# A helical minibinder against an archaeal OB-fold protein

The binder covered a broad surface of the Zn-ribbon domain-containing OB-fold protein from a Candidatus Bathyarchaeota archaeon. Aliphatic and aromatic side chains lined the strands there, bordered by a helix and by loops bearing prolines and charged residues. Nothing was measured experimentally: all structures and binding effects were computational predictions.

Target sequence: MAEAQPFTIEQWYNFLSEGKLMAVRCRNCGAKYLPPKPVCTNCYSRRLEWISLKPTGRLITYTIIHVAPERFQQFVPYAYGIVEFEDGLRLPGMIRDIDHGEIQIGMELELSFEPAVEDWPKWPRYYFRPVKH

Starting binder sequence: GPKEELEFELYLVKQLAKSMGKEKEFEEFEERLEEELKERGSKDEKEDFFFAQNMIWDFLNKLA

The 64-residue binder met this surface mainly through helices 1 and 3. Each candidate carried substitutions in the binder and was compared with the parent sequence, meaning the best design at that point.

## 1. A64→I

The binder's terminal loop residue, A64, grazed target I60 and R90. Isoleucine left predicted binding about the same. It packed against target I60, I82 and R90, but polar contacts lost at binder K46 and N61 may have offset the added packing.

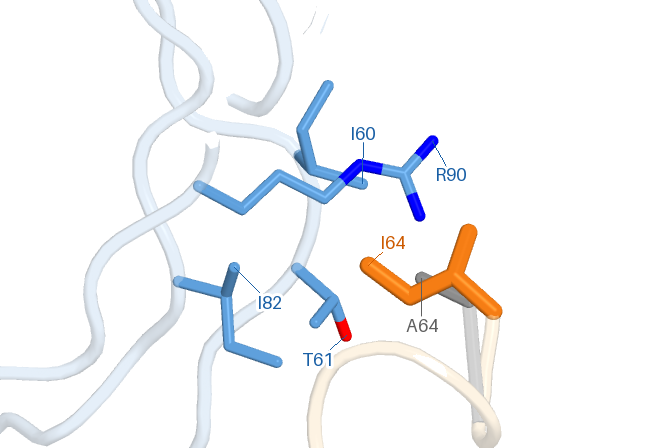
A64→I, with the old side chain in gray, the new one in orange and target I60, T61, I82 and R90 in blue. These views use one predicted model apiece and draw its polar contacts as dashes; some don't hold up in repeat predictions, and the text doesn't count them.

## 2. F49→Y

In helix 3, binder F49 rested against target W120. Adding a hydroxyl brought neither a predicted gain nor a loss. Tyrosine kept the contact, suggesting that either ring suited this spot.

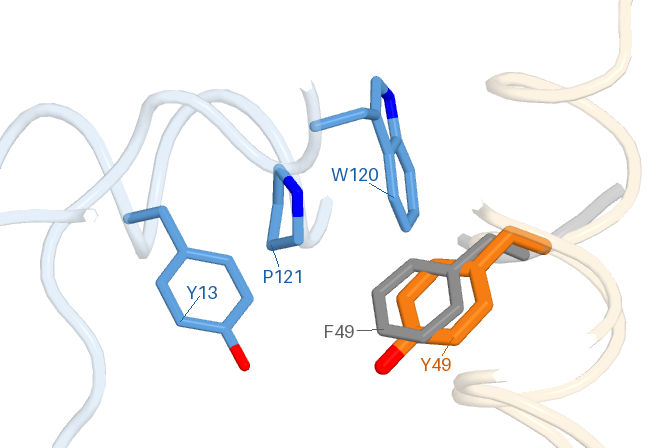
F49→Y beside target Y13, W120 and P121.

## 3. L12→W/F50→K

Binder L12 in helix 1 lay against target Y78, Y80 and M94, while F50 in helix 3 covered target I9, E10 and Y13. The result was a large predicted loss.

The tryptophan reached target I65 and F72 and hydrogen-bonded to Y78, but left M94. Neighboring binder F8 also lost target Y78 and M94. The lysine formed a salt bridge with target E10 and gave up I9 and Y13. Crowding by the bulky indole was a plausible cause, although neither substitution was tested alone.

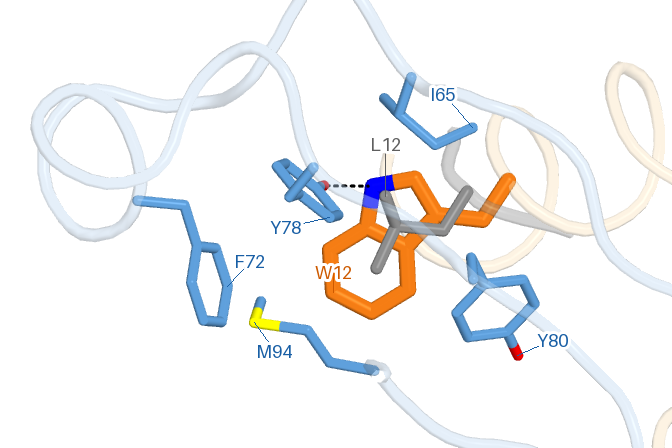
L12→W among target I65, F72, Y78, Y80 and M94.

## 4. Q15→E/W57→L

Binder Q15 in helix 1 touched target I65, and W57 in helix 3 spanned target W12, L34, P35, L91 and P92. Predicted binding held steady. Glutamate still met I65, while leucine retained only P35 and P92, so the full reach of the indole appeared dispensable.

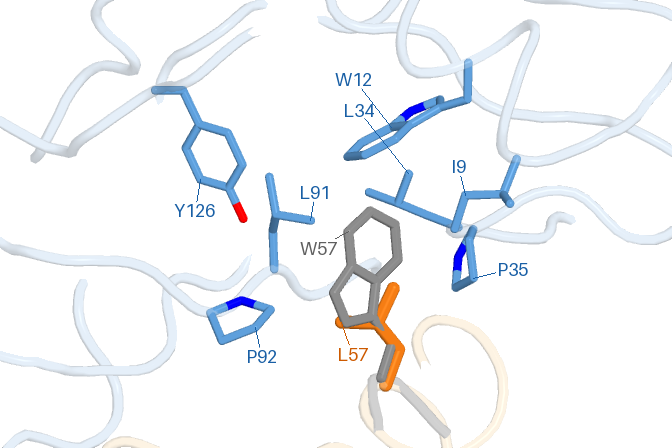
W57→L with target residues including W12, L34, P35, L91 and P92.

## 5. Q15→Y/F49→Y

Tyrosines replaced binder Q15, which touched target I65, and F49, which touched target W120. No clear predicted change followed. Binder Y15 stayed on I65, whereas Y49 left W120 and only brushed target Y13, hinting that this ring's contact with W120 was not essential.

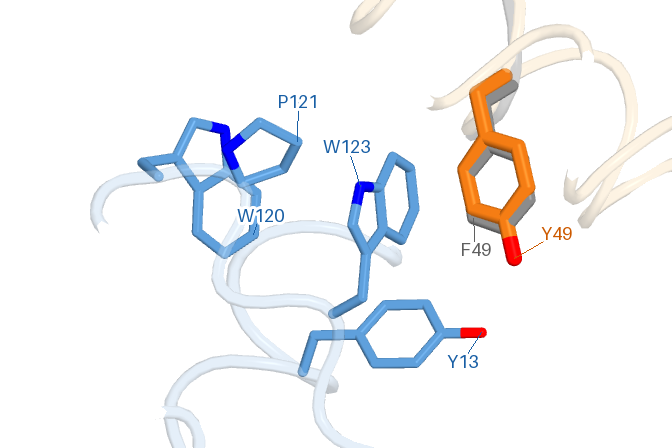
F49→Y near target Y13, W120, P121 and W123.

## 6. F8→G/N61→Q

Binder F8 in helix 1 nestled against target F72, Y78 and M94. In helix 3, N61 hydrogen-bonded to the backbone of target L34 and, through its own backbone, to target R90. The pair produced a predicted loss.

Glycine made no lasting target contact, while glutamine kept the earlier bonds and added packing and hydrogen bonding at R90. Removing the ring was the likelier cause, especially as glycine also tends to destabilize helices, but this candidate did not separate the effects.

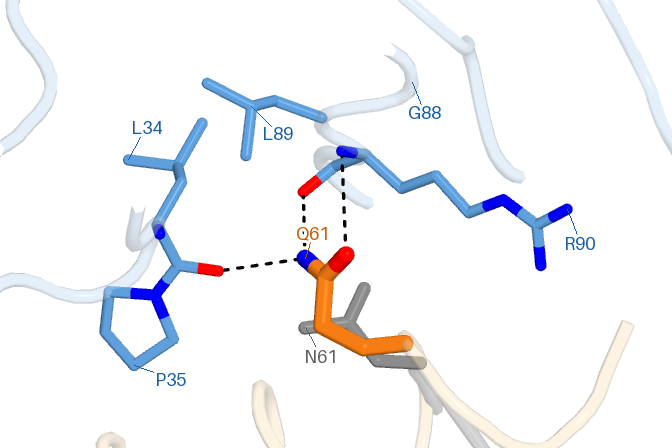
N61→Q beside target L34, P35, G88, L89 and R90.

## 7. D58→S/A64→Q

Binder D58 in helix 3 formed a salt bridge with target K37, and A64 lightly touched target I60 and R90. The prediction was essentially unchanged. Neither replacement held a steady target contact. The salt bridge may have contributed little overall, as is common where water competes for the charges.

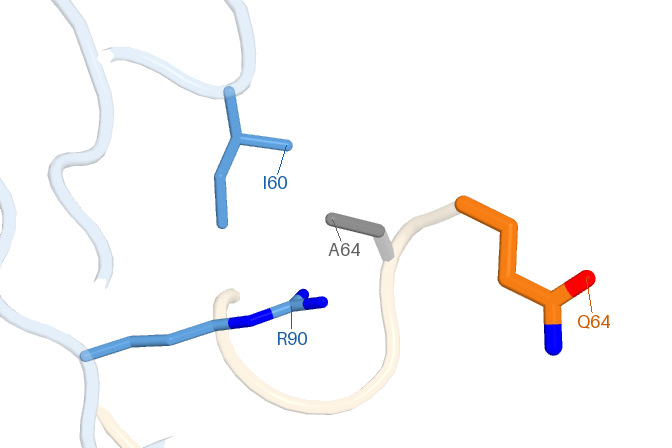
A64→Q near target I60 and R90.

## 8. S19→M/F50→Y

Binder S19 in helix 1 skimmed target Y62 and T63, while F50 lay over target I9, E10 and Y13. This candidate was predicted to bind about as well as the parent sequence. Methionine settled against T63 without evident benefit, and tyrosine preserved the contacts of the old ring.

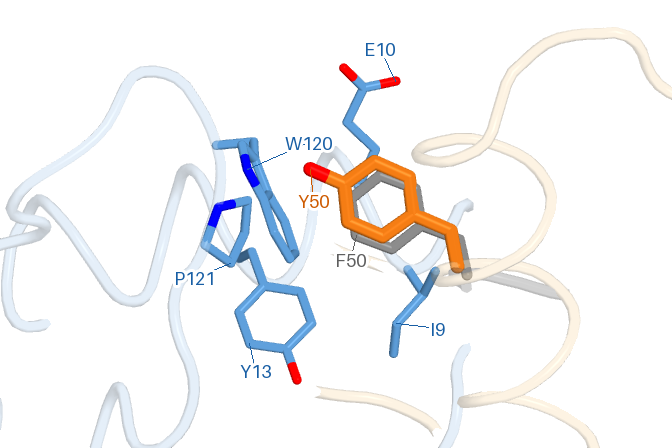
F50→Y with target I9, E10, Y13, W120 and P121.

## 9. E4→Q/E5→R

Early in helix 1, binder E4 made glancing contact with target R71 and F72, and E5 leaned on target P121. Changing these charges had little predicted effect. Glutamine only grazed F72. Arginine packed against target P121 and W123 but approached R125, so repulsion may have cancelled any benefit.

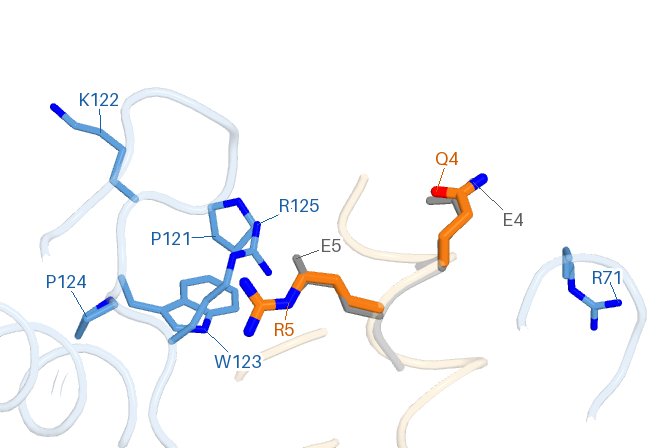
E4→Q/E5→R with target residues including R71, P121, W123 and R125.

## 10. F50→L/L60→V

Along helix 3, binder F50 covered target I9, E10 and Y13, and L60 met target I82 and P92. Shrinking both left predicted binding level. Leucine touched target E10 and W123, and valine still reached I82 and P92. Smaller nonpolar side chains apparently sufficed.

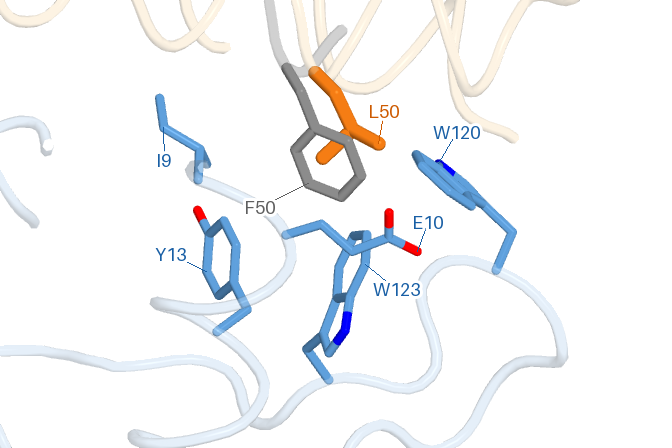
F50→L among target I9, E10, Y13, W120 and W123.

## 11. L12→M

Binder L12 sat against target Y78, Y80 and M94. Methionine made no appreciable difference to the prediction. It kept Y80 and M94 and exchanged Y78 for target I65. Its flexible chain probably fitted a space that accommodated tryptophan poorly.

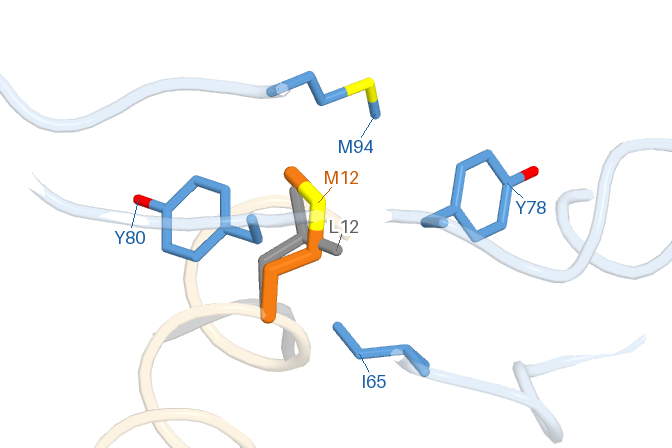
L12→M among target I65, Y78, Y80 and M94.

## 12. L60→V/A64→Q

Binder L60 contacted target I82 and P92, with A64 just reaching target I60 and R90. Neither a gain nor a loss was predicted. Valine again maintained the nonpolar contacts, while glutamine found no steady partner, consistent with a tolerant chain end.

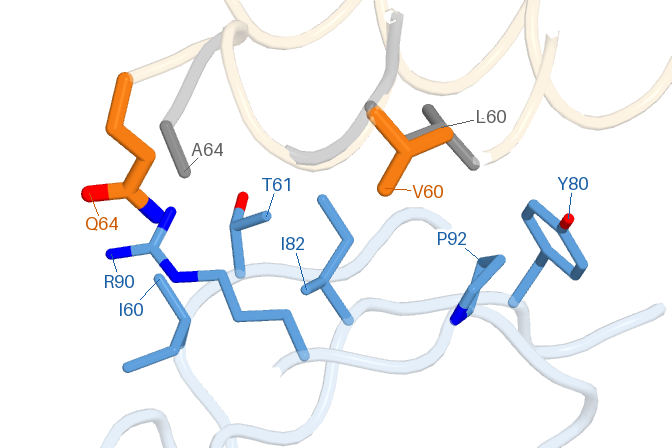
L60→V/A64→Q with target residues including I60, I82, R90 and P92.

## 13. E5→D/F50→S

Binder E5 touched target P121, and F50 rested on target I9, E10 and Y13. Predicted binding stayed close to that of the parent sequence, still the starting design.

Aspartate hydrogen-bonded to target W120 and packed against W123, while serine scarcely reached I9. Binder E9 and L12 also picked up target W123. Either the ring at position 50 mattered little or these new contacts compensated for it.

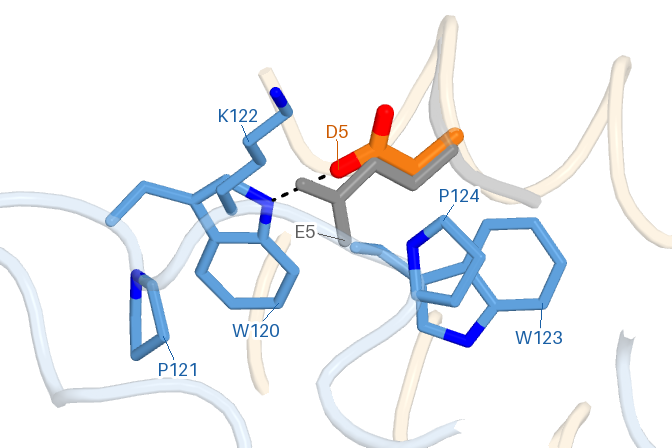
E5→D beside target W120, P121, K122, W123 and P124.

## 14. A17→Y/W57→L

Binder A17 in helix 1 had no persistent target contact, whereas W57 spread across target W12, L34, P35, L91 and P92. Together the substitutions gave a predicted gain, and both were carried forward in the new parent sequence.

Leucine fitted against W12, P35 and P92, and tyrosine made no steady target contact. Binder E4, F8 and Y11 gained packing against target R71, P69 and V67, respectively. The binder may have settled differently, but the contacts did not clearly explain the gain. W57→L had been neutral alongside Q15→E, and neither substitution could be credited alone.

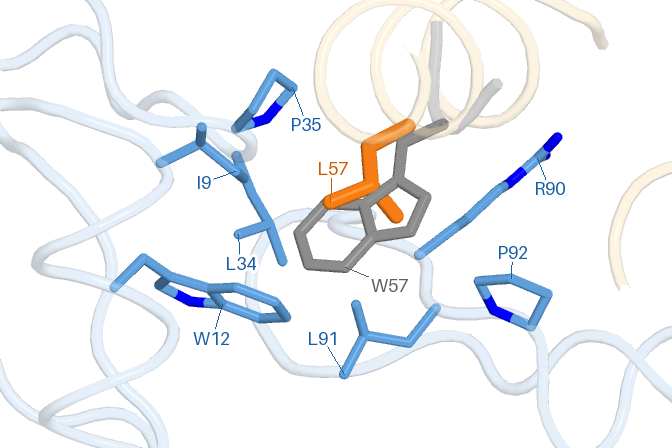
W57→L with target residues including I9, W12, P35 and P92.

## 15. L57→V

The binder's newly installed L57 touched target W12, P35 and P92. Shortening it led to a predicted loss. Valine held only P35, suggesting that it was too short to fill this nonpolar site. Its lower helix propensity and contacts lost elsewhere may also have contributed.

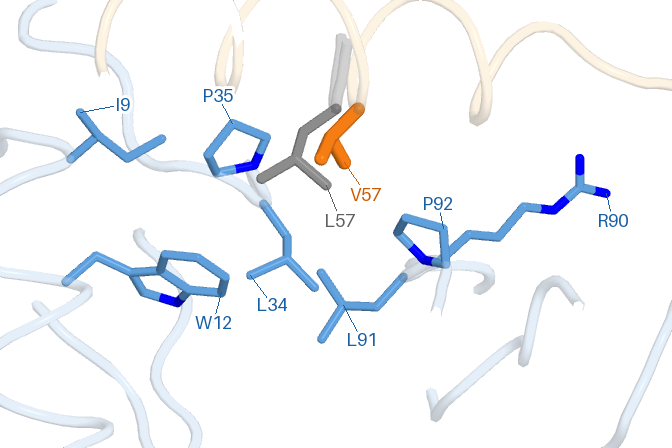
L57→V with target residues including W12, P35 and P92.

## 16. Q53→V/D58→F

In helix 3 of the parent sequence, Q53 packed against and hydrogen-bonded to target Y13, while D58 touched target P35 and paired with K37. A loss was predicted for this candidate.

Valine contacted target I9 and Y13, and phenylalanine met P35, but the hydrogen bond and salt bridge were gone. Nonpolar packing apparently failed to replace them. Removing D58 had been tolerated in candidate 7, on the earlier parent sequence, so the salt bridge alone was an uncertain explanation.

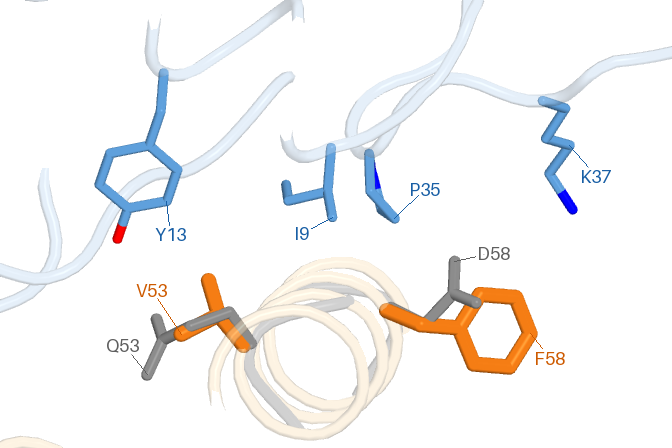
Q53→V/D58→F near target I9, Y13, P35 and K37.

## 17. E7→Q/L60→D

Binder E7 in helix 1 lacked a steady target contact in this parent sequence, and L60 rested on target P92. The substitutions brought a predicted loss. Glutamine also lacked a partner, while aspartate lay against target I82 and P92. Placing a charge on that nonpolar patch, where valine had been tolerated, was the likely cost, though it was not tested separately.

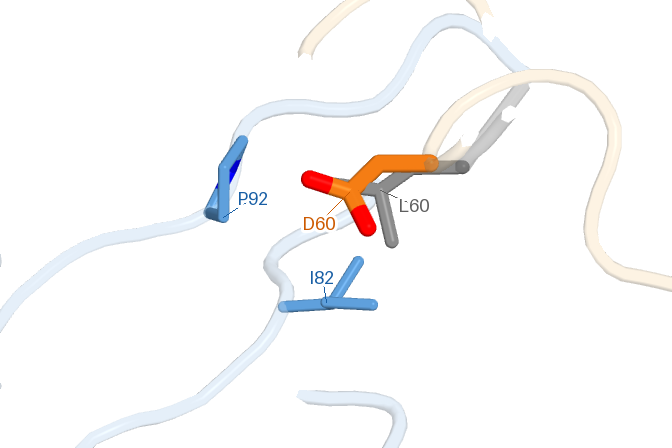
L60→D beside target I82 and P92.

## 18. N61→Q

Binder N61 now hydrogen-bonded to the backbones of target L34 and R90 and packed against R90. Lengthening it yielded a predicted gain, and the substitution was kept.

Glutamine preserved those interactions, added packing against L34 and bonded to R90 through its own backbone. The extra methylene probably let the amide reach its partners with a better fit. This result also pointed toward F8→G as the liability in candidate 6, although the parent sequences differed.

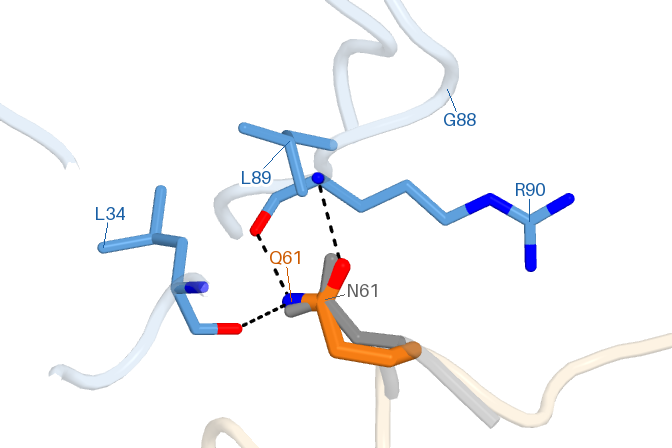
N61→Q beside target L34, G88, L89 and R90.

## The final design and what the predictions favored

Candidate 18 was the best design overall. It carried A17→Y/W57→L/N61→Q and showed a predicted gain over the start, with a confidently modelled interface.

Final binder sequence: GPKEELEFELYLVKQLYKSMGKEKEFEEFEERLEEELKERGSKDEKEDFFFAQNMILDFLQKLA

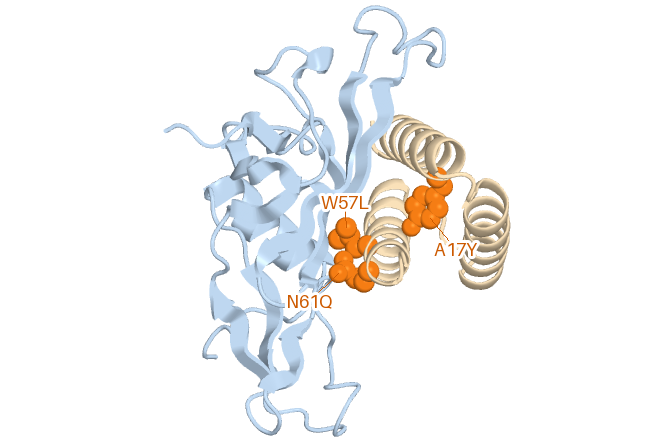
The final complex, with the target in pale blue, the binder in pale orange and the side chains from A17→Y/W57→L/N61→Q as orange spheres.

On helix 1, the predictions favored an aromatic ring at position 8 against target F72, Y78 and M94, and leucine or methionine at 12 against target Y80 and M94. Binder Y11 and L16 also packed broadly but were never varied. Y17 accompanied a predicted gain without an evident interface role.

On helix 3, they favored leucine at 57 against target W12, P35 and P92, a nonpolar residue at 60 over target P92, and glutamine at 61 to bond with the backbones of target L34 and R90. Binder positions 15, 49, 50 and 64 were more permissive.

The clearest thing to avoid was valine at 57. Predicted losses from paired substitutions also argued, less directly, against glycine at 8, tryptophan at 12, aspartate at 60, and making both 53 and 58 nonpolar.